Student: The target is a DUF721 domain-containing protein from a Patescibacteria bacterium: MFEPISRIISKRADRFSFKREILAVEVCQIWPKIIARLFNKETVDYTKALSFRDGVLIVRVQSPALMQEFQIENENIIASLNREARKNIIQKIIYKM

The starting binder is a nanobody: QVQLQESGGGLVQAGDSLRLSCTTSGSTDRINSVGWFRQAPGEEREFGASIFSRGRTYYADSVKGRFTISRDNAKNTVYLQMNSLKAEDTAVYYCAASEILRATSLSEYGYWGQGTQVTVSS

Co-folded model of the target and the binder:
């Protein structure tokens, strides 16, 4: 009936880690779909979603002009990603060159 | 599906003002740009103005300073206020919508209304 607290914490940590990895894959797969929709398919080729953890999505962007556009539209991009994910889980995007 | 309905067209005199309305309905959560285009008889459909989801606007040079695009989100309506109308503004005016964040060209718009006629007499 009652498990030791240490076992309960360990089981939740393992399950939480597995869910975190699945979520990161899903979010990174959503990125190119949303960019194609909001911009175009060519724009996708200049970007790559690198990682997602703790609400932070890291994206490489190979164009300084595009990076500026993404930063201007950042709020709308986040909203579109969360709508596609059907969860409000992306809180911040960090753009890298 | 997104539906667009224009209203407010009509016959006016040069120098008059007219306000067009575009009501959007249906699956509008993905719409990021709404614009007004116009087409005079025998001419290609031309861009007039756009309003984007963040509220920024963009105008063609031919209407800049005379036309104002605005939005009432509570009514799902975009307006085109047209002042100092000229005979050359005579056209069918089309409302259009796009999922693209800053759509300003004809090819970027995928949803269209049926159009409303504006006639400006000299």
């Amino acid at each position: 009936m009652f498990e030791p607290i240490s076992r309960i914490i360990s089981k939740r940590a393992d399950r939480f880690s597995f869910k975190r990895e699945i979520l990161a894959v899903e979010v990174c797969q959503i990125w190119p779909k949303i960019i194609a929709r909001l911009f175009n398919k060519e724009t996708v080729d200049y970007t790559k979603a690198l990682s997602f953890r703790d609400g932070v999505l890291i994206v490489r962007v190979q164009s300084p002009a595009l990076m500026q556009e993404f930063q201007i539209e950042n709020e709308n991009i986040i909203a579109s990603l969360n709508r596609e994910a059907r969860k409000n889980i992306i809180q911040k995007i960090i753009y890298k060159m | 599906q997104v539906q667009l309905q224009e209203s407010g067209g009509g016959l006016v005199q040069a120098g008059d003002s007219l306000r067009l309305s575009c009501t959007t309905s249906g699956s509008t959560d993905r719409i990021n740009s709404v614009g007004w285009f116009r087409q005079a008889p025998g001419e290609e459909r031309e861009f007039g103005a756009s309003i984007f989801s963040r509220g920024r606007t963009y105008y063609a040079d031919s209407v800049k300073g005379r036309f104002t695009i605005s939005r009432d989100n509570a009514k799902n309506t975009v307006y085109l206020q047209m002042n100092s109308l000229k005979a050359e503004d005579t056209a069918v005016y089309y409302c259009a919508a796009s999922e693209i964040l800053r759509a300003t060209s004809l090819s970027e718009y995928g949803y269209w209304g049926q159009g409303t006629q504006v006639t400006v007499s000299s």

Where do they meet?

Tutor: On a helical surface, where the nanobody's CDR3 covers target L38 and F39, CDR2 meets target I72 and N76, and CDR1 reaches target R83. Numbering is sequential along each chain, not by an antibody scheme. All structures and outcomes here are computed, not measured.

Student: Binder R54, in CDR2, rests on target I72 and hydrogen-bonds to its backbone. What does R54H do?

Tutor: Predicted binding is essentially unchanged, so the starting design remains the incumbent, the best so far. Histidine hydrogen-bonds to target E73 instead, perhaps an even trade.

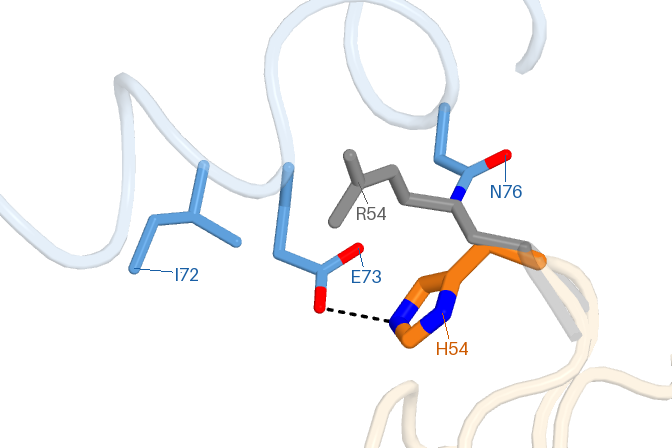
R54H near target I72, E73 and N76, with the old side chain gray, the new orange and target residues blue. Each close-up shows one of several predicted models, with close polar atoms joined by dashes; the text follows the consensus of the predictions, so the two can differ.

Student: Binder R30, in CDR1, forms a salt bridge with target E84 but lies near the similarly charged target R37. What about R30Q?

Tutor: It ranks about level and is not kept. Glutamine only grazes target R37 and R83; relief from repulsion may offset the lost bridge.

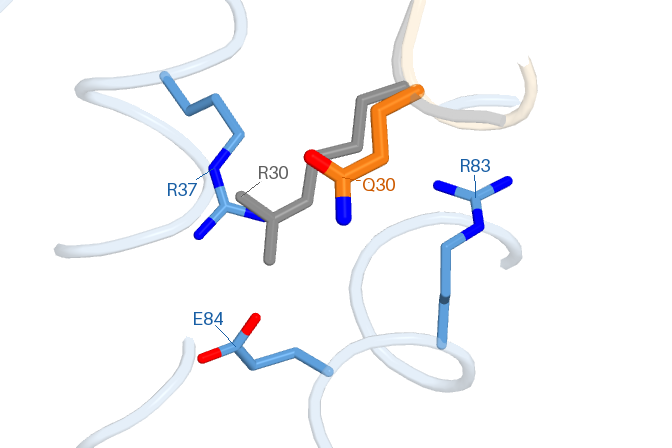
R30Q beside target R37, R83 and E84.

Student: And R30Q with R54Y, changing the arginines at target E84 and I72?

Tutor: Predicted binding is far weaker. No reliable pose emerges. Since R30Q alone is neutral, suspicion falls on the bulky tyrosine or the combination.

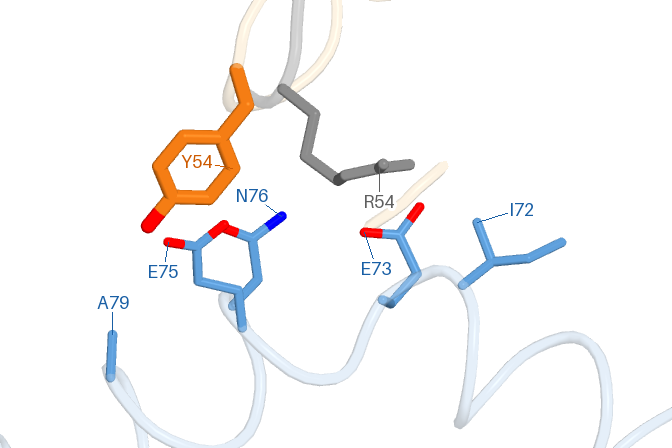
R54Y overlaid on the earlier pose, near target I72, E73 and N76.

Student: In CDR3, I100 leans on target L38. How does I100Y fare?

Tutor: It ranks lower. Its placement is uncertain, though the ring may be too large here.

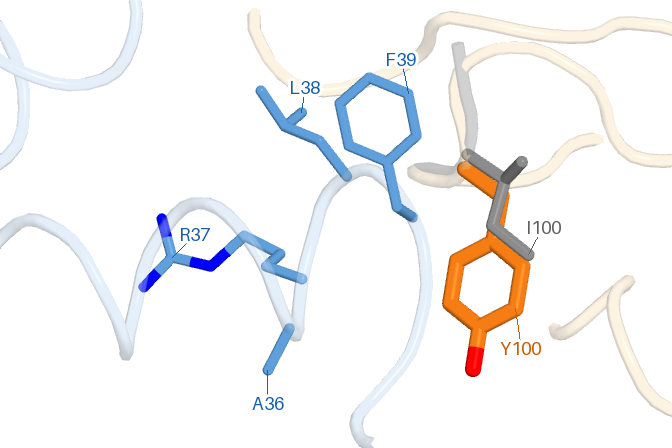
I100Y near target R37, L38 and F39.

Student: Binder E99 lies against target R37 in a salt bridge. What about E99Q?

Tutor: That is predicted to impair binding. There is no dependable pose, but glutamine is similar in size and uncharged, suggesting that the charge matters.

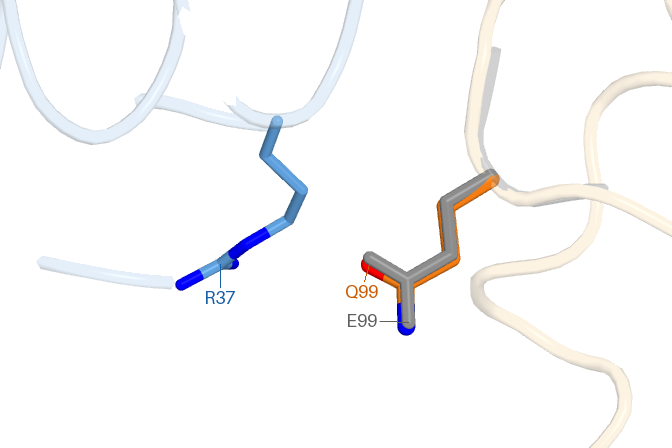
E99Q beside target R37.

Student: Binder I100 touches target L38, while L101 contacts target L38, F39, E73 and N76. What do I100N and L101F do together?

Tutor: They are predicted to improve binding, and this variant becomes the incumbent. N100 still touches target L38 and adds a hydrogen bond to the target F39 backbone. F101 keeps leucine's contacts, including a backbone-to-backbone hydrogen bond with target L38. Elsewhere, binder R30 settles against target R83 despite their like charges, S53 loses its hydrogen bond to target N76, and R102 its salt bridge to target E73. The added bond or the broader aromatic surface could explain the gain, but neither is isolated.

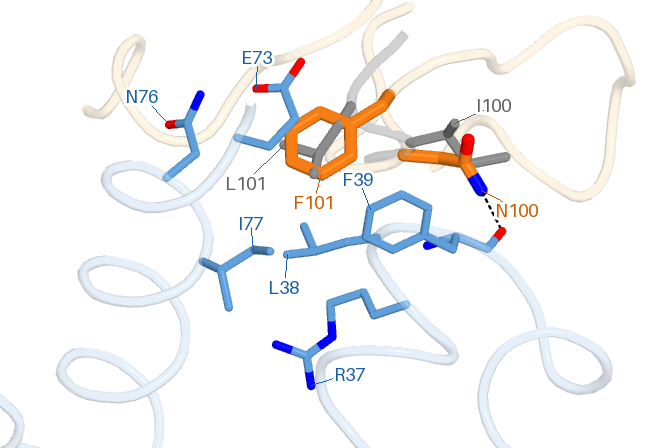
I100N and L101F against target L38, F39, E73 and N76.

Student: That leaves S53, in CDR2, without a steady partner. What about S53N?

Tutor: It ranks higher and is carried forward. Asparagine merely brushes target E73 and N76, so the contacts do not explain the gain.

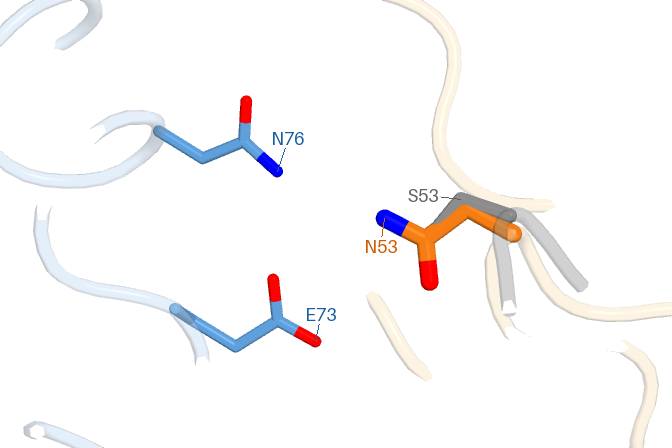
S53N near target E73 and N76.

Student: Binder D29 skims target R83, and F101 now sits among target L38, F39, E73, N76 and I77. What happens with D29E plus F101W?

Tutor: This variant is expected to be a much weaker binder. It cannot be placed reliably. Tryptophan may overfill the site, although D29E could contribute.

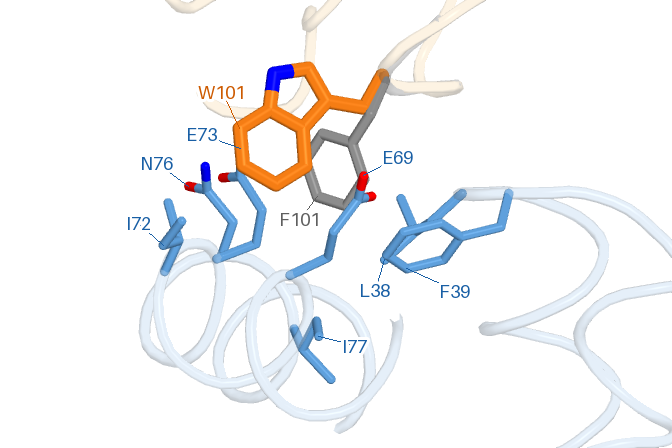
F101W overlaid on the earlier pose, near target L38, F39 and I77.

Student: Binder N100 hydrogen-bonds to the target F39 backbone. How does N100Q compare?

Tutor: It ranks far lower. Glutamine touches target L38 but loses that bond, probably because the extra methylene misplaces the amide.

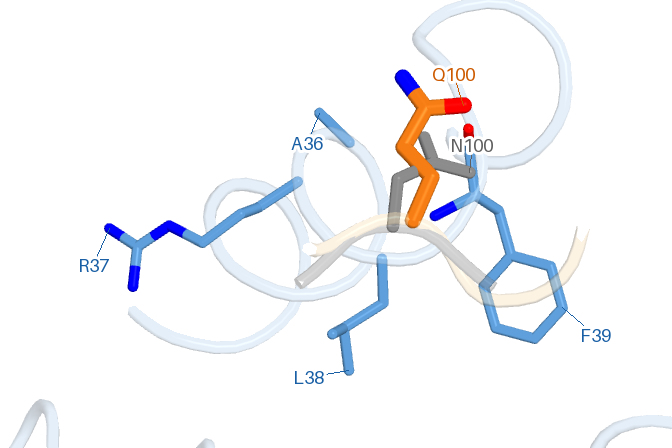
N100Q beside target L38 and F39.

Student: R102, in CDR3, now forms a salt bridge with target E69. What about R102G?

Tutor: Predicted binding is much weaker, and the pose is unresolved. Glycine removes the charge and may also loosen the loop.

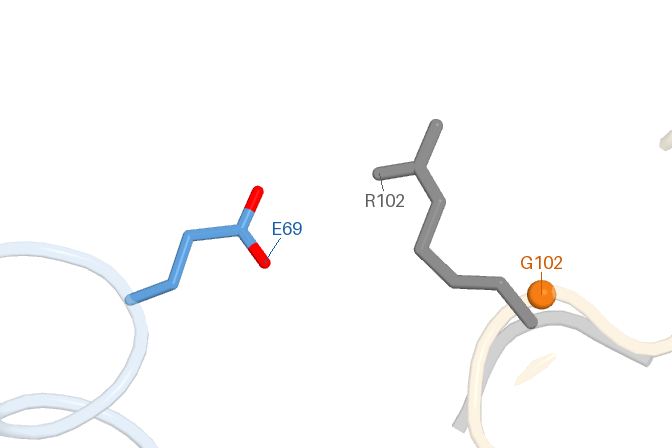
R102G overlaid on the earlier pose, beside target E69.

Student: In this incumbent, R54 contacts target I72 and also pairs with target E73. What does R54H do here?

Tutor: The variant is predicted to bind more tightly and becomes the incumbent. Histidine gives up the salt bridge but retains the packing and backbone hydrogen bond at target I72. Meanwhile, binder N53 gains a hydrogen bond to target E73, and binder R56 a salt bridge to target E69. The shorter residue may let its neighbours engage, which could explain why a previously neutral substitution helps in this background.

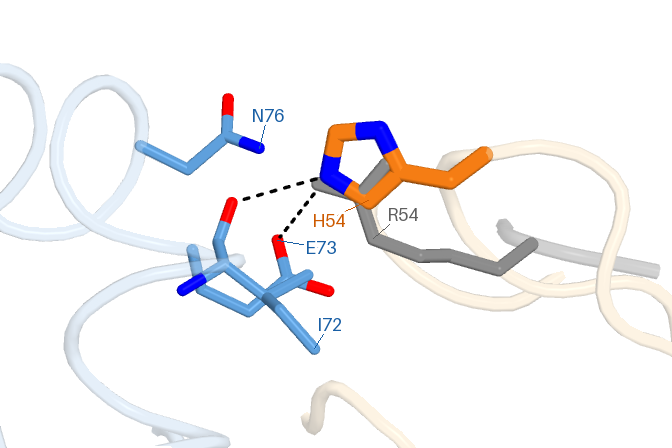
R54H near target I72, E73 and N76.

Student: Binder N53 now nestles against target E73 with that hydrogen bond. And N53R?

Tutor: It is predicted to impair binding severely. Arginine forms a salt bridge with target E73, and binder N32 gains a hydrogen bond to target N76. However, H54 loses its bond to target I72, and R56 its bridge to target E69. The long side chain probably displaces CDR2.

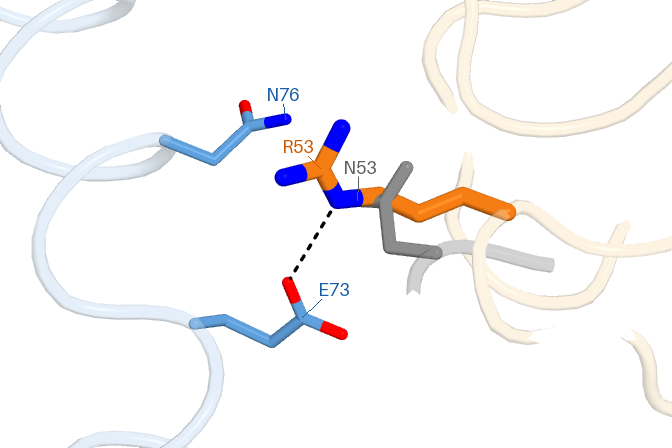
N53R beside target E73 and N76.

Student: Binder R56 pairs with target E69, and F101 spans from target L38 to I77. What about R56D with F101V?

Tutor: The pair ranks far lower. Aspartate finds no stable partner, while valine keeps the backbone bond but no longer reaches target N76 or I77. Binder N32 gains a bond to target N76, but binder N53 and H54 lose their hydrogen bonds, and R102 its salt bridge. Repulsion from target E69 and reduced packing may both contribute.

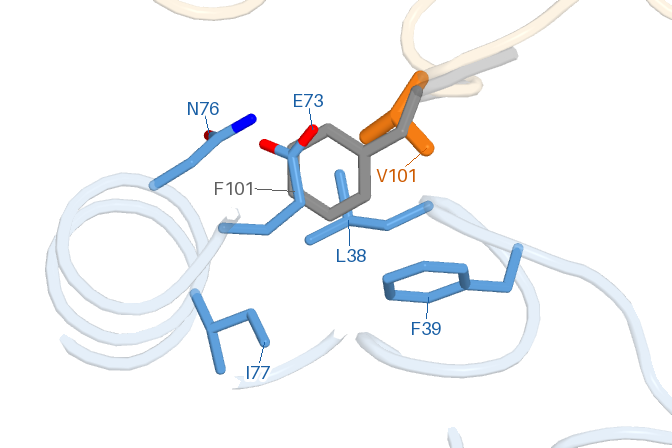
F101V among target L38, F39, E73, N76 and I77.

Student: What if F101W, at that same patch, comes with R102V, replacing another partner of target E69?

Tutor: The variant is predicted to bind far more weakly. Without a trustworthy pose, added bulk and lost charge remain plausible but inseparable causes.

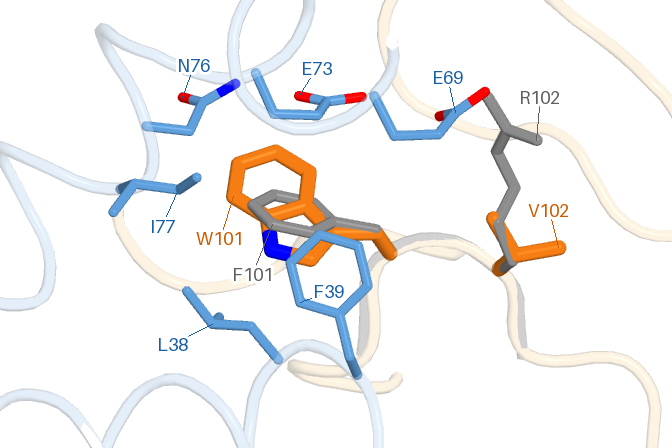
F101W and R102V overlaid on the earlier pose, near target L38, F39 and E69.

Student: Binder E99 still pairs with target R37. How does E99W fare?

Tutor: Predicted binding is far weaker, with no settled arrangement. As with glutamine, losing the charge probably hurts, and the large ring may add crowding.

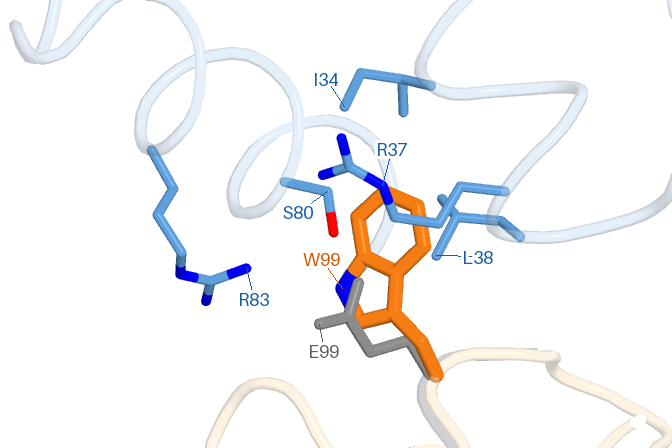
E99W overlaid on the earlier pose, near target R37, L38 and R83.

Student: What about N53Y, where asparagine hydrogen-bonds to target E73?

Tutor: It ranks much lower. Tyrosine makes only glancing contact with target E73 and N76. Binder N32 gains a bond to target N76, but R56 loses its bridge to target E69. Like arginine, tyrosine seems too large here.

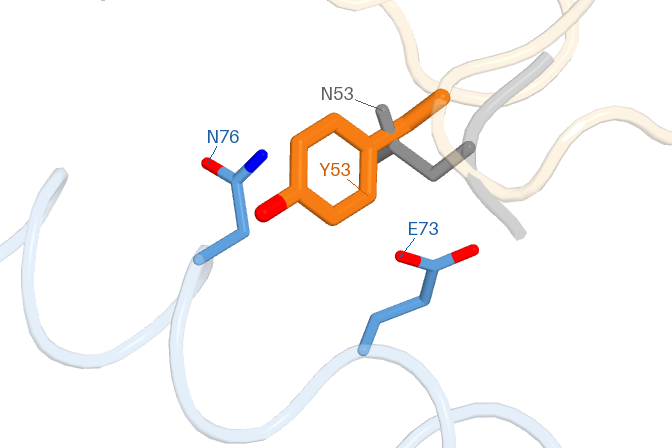
N53Y near target E73 and N76.

Student: Binder R30 rests on target R83, and R102 pairs with target E69. What do R30K and R102P do?

Tutor: Together they are predicted to impair binding greatly, leaving the pose uncertain. Proline removes a charge and constrains the backbone, making it the likelier cause, though lysine's effect is not separated.

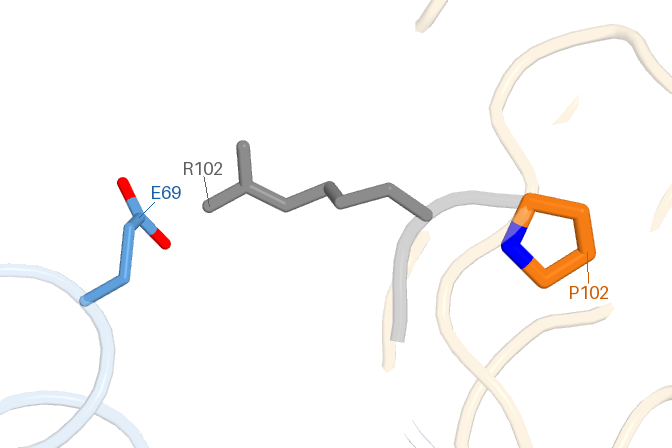
R102P overlaid on the earlier pose, beside target E69.

Student: And F101P, where phenylalanine covers the patch around target F39 and its backbone bonds to target L38?

Tutor: That is expected to be a far weaker binder. No convincing pose appears. Proline lacks both the aromatic ring and a backbone NH, so packing and hydrogen bonding may both suffer.

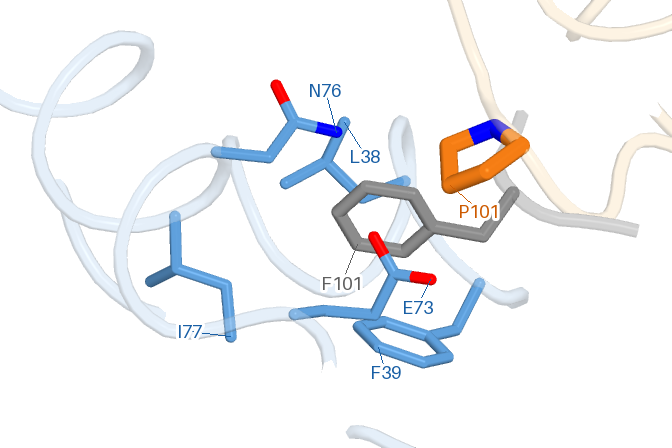
F101P near target L38, F39 and I77.

Student: Which design comes out best overall?

Tutor: The one carrying S53N, R54H, I100N and L101F, which ranks far higher than the start and has a confidently predicted interface: QVQLQESGGGLVQAGDSLRLSCTTSGSTDRINSVGWFRQAPGEEREFGASIFNHGRTYYADSVKGRFTISRDNAKNTVYLQMNSLKAEDTAVYYCAASENFRATSLSEYGYWGQGTQVTVSS

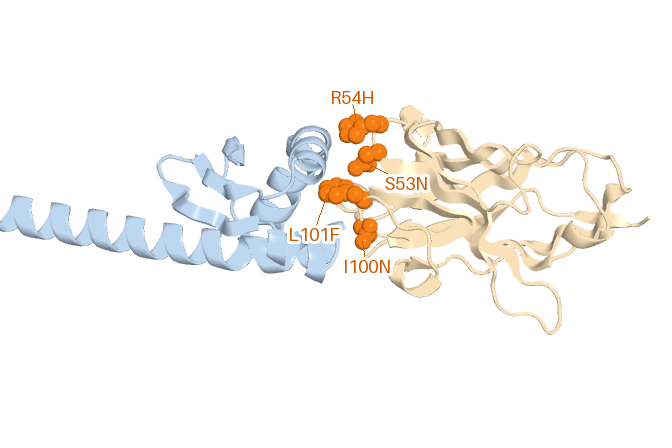
The final complex, with the target pale blue, the binder pale orange and substituted side chains as orange spheres.

Student: What does this target want from a binder?

Tutor: The predictions favor phenylalanine at binder position 101, against the hydrophobic target L38, F39 and I77, with its backbone bonded to L38. Around it they favor compact polar side chains: N100 bonding to the target F39 backbone, N53 to target E73 and, in this setting, H54 to the target I72 backbone.

They also favor complementary charges at the edges: binder E99 against target R37, and binder R56 and R102 against target E69. Binder D29 pairs with target R83, though no variant isolates its contribution.

They disfavor large residues at binder 53, glutamine or tyrosine at 100, proline at 101, and loss of charge at 99 or 102. Tryptophan and valine at 101 also fare poorly, but appear only alongside other substitutions. A new salt bridge is not favored when it costs neighbouring residues their bonds.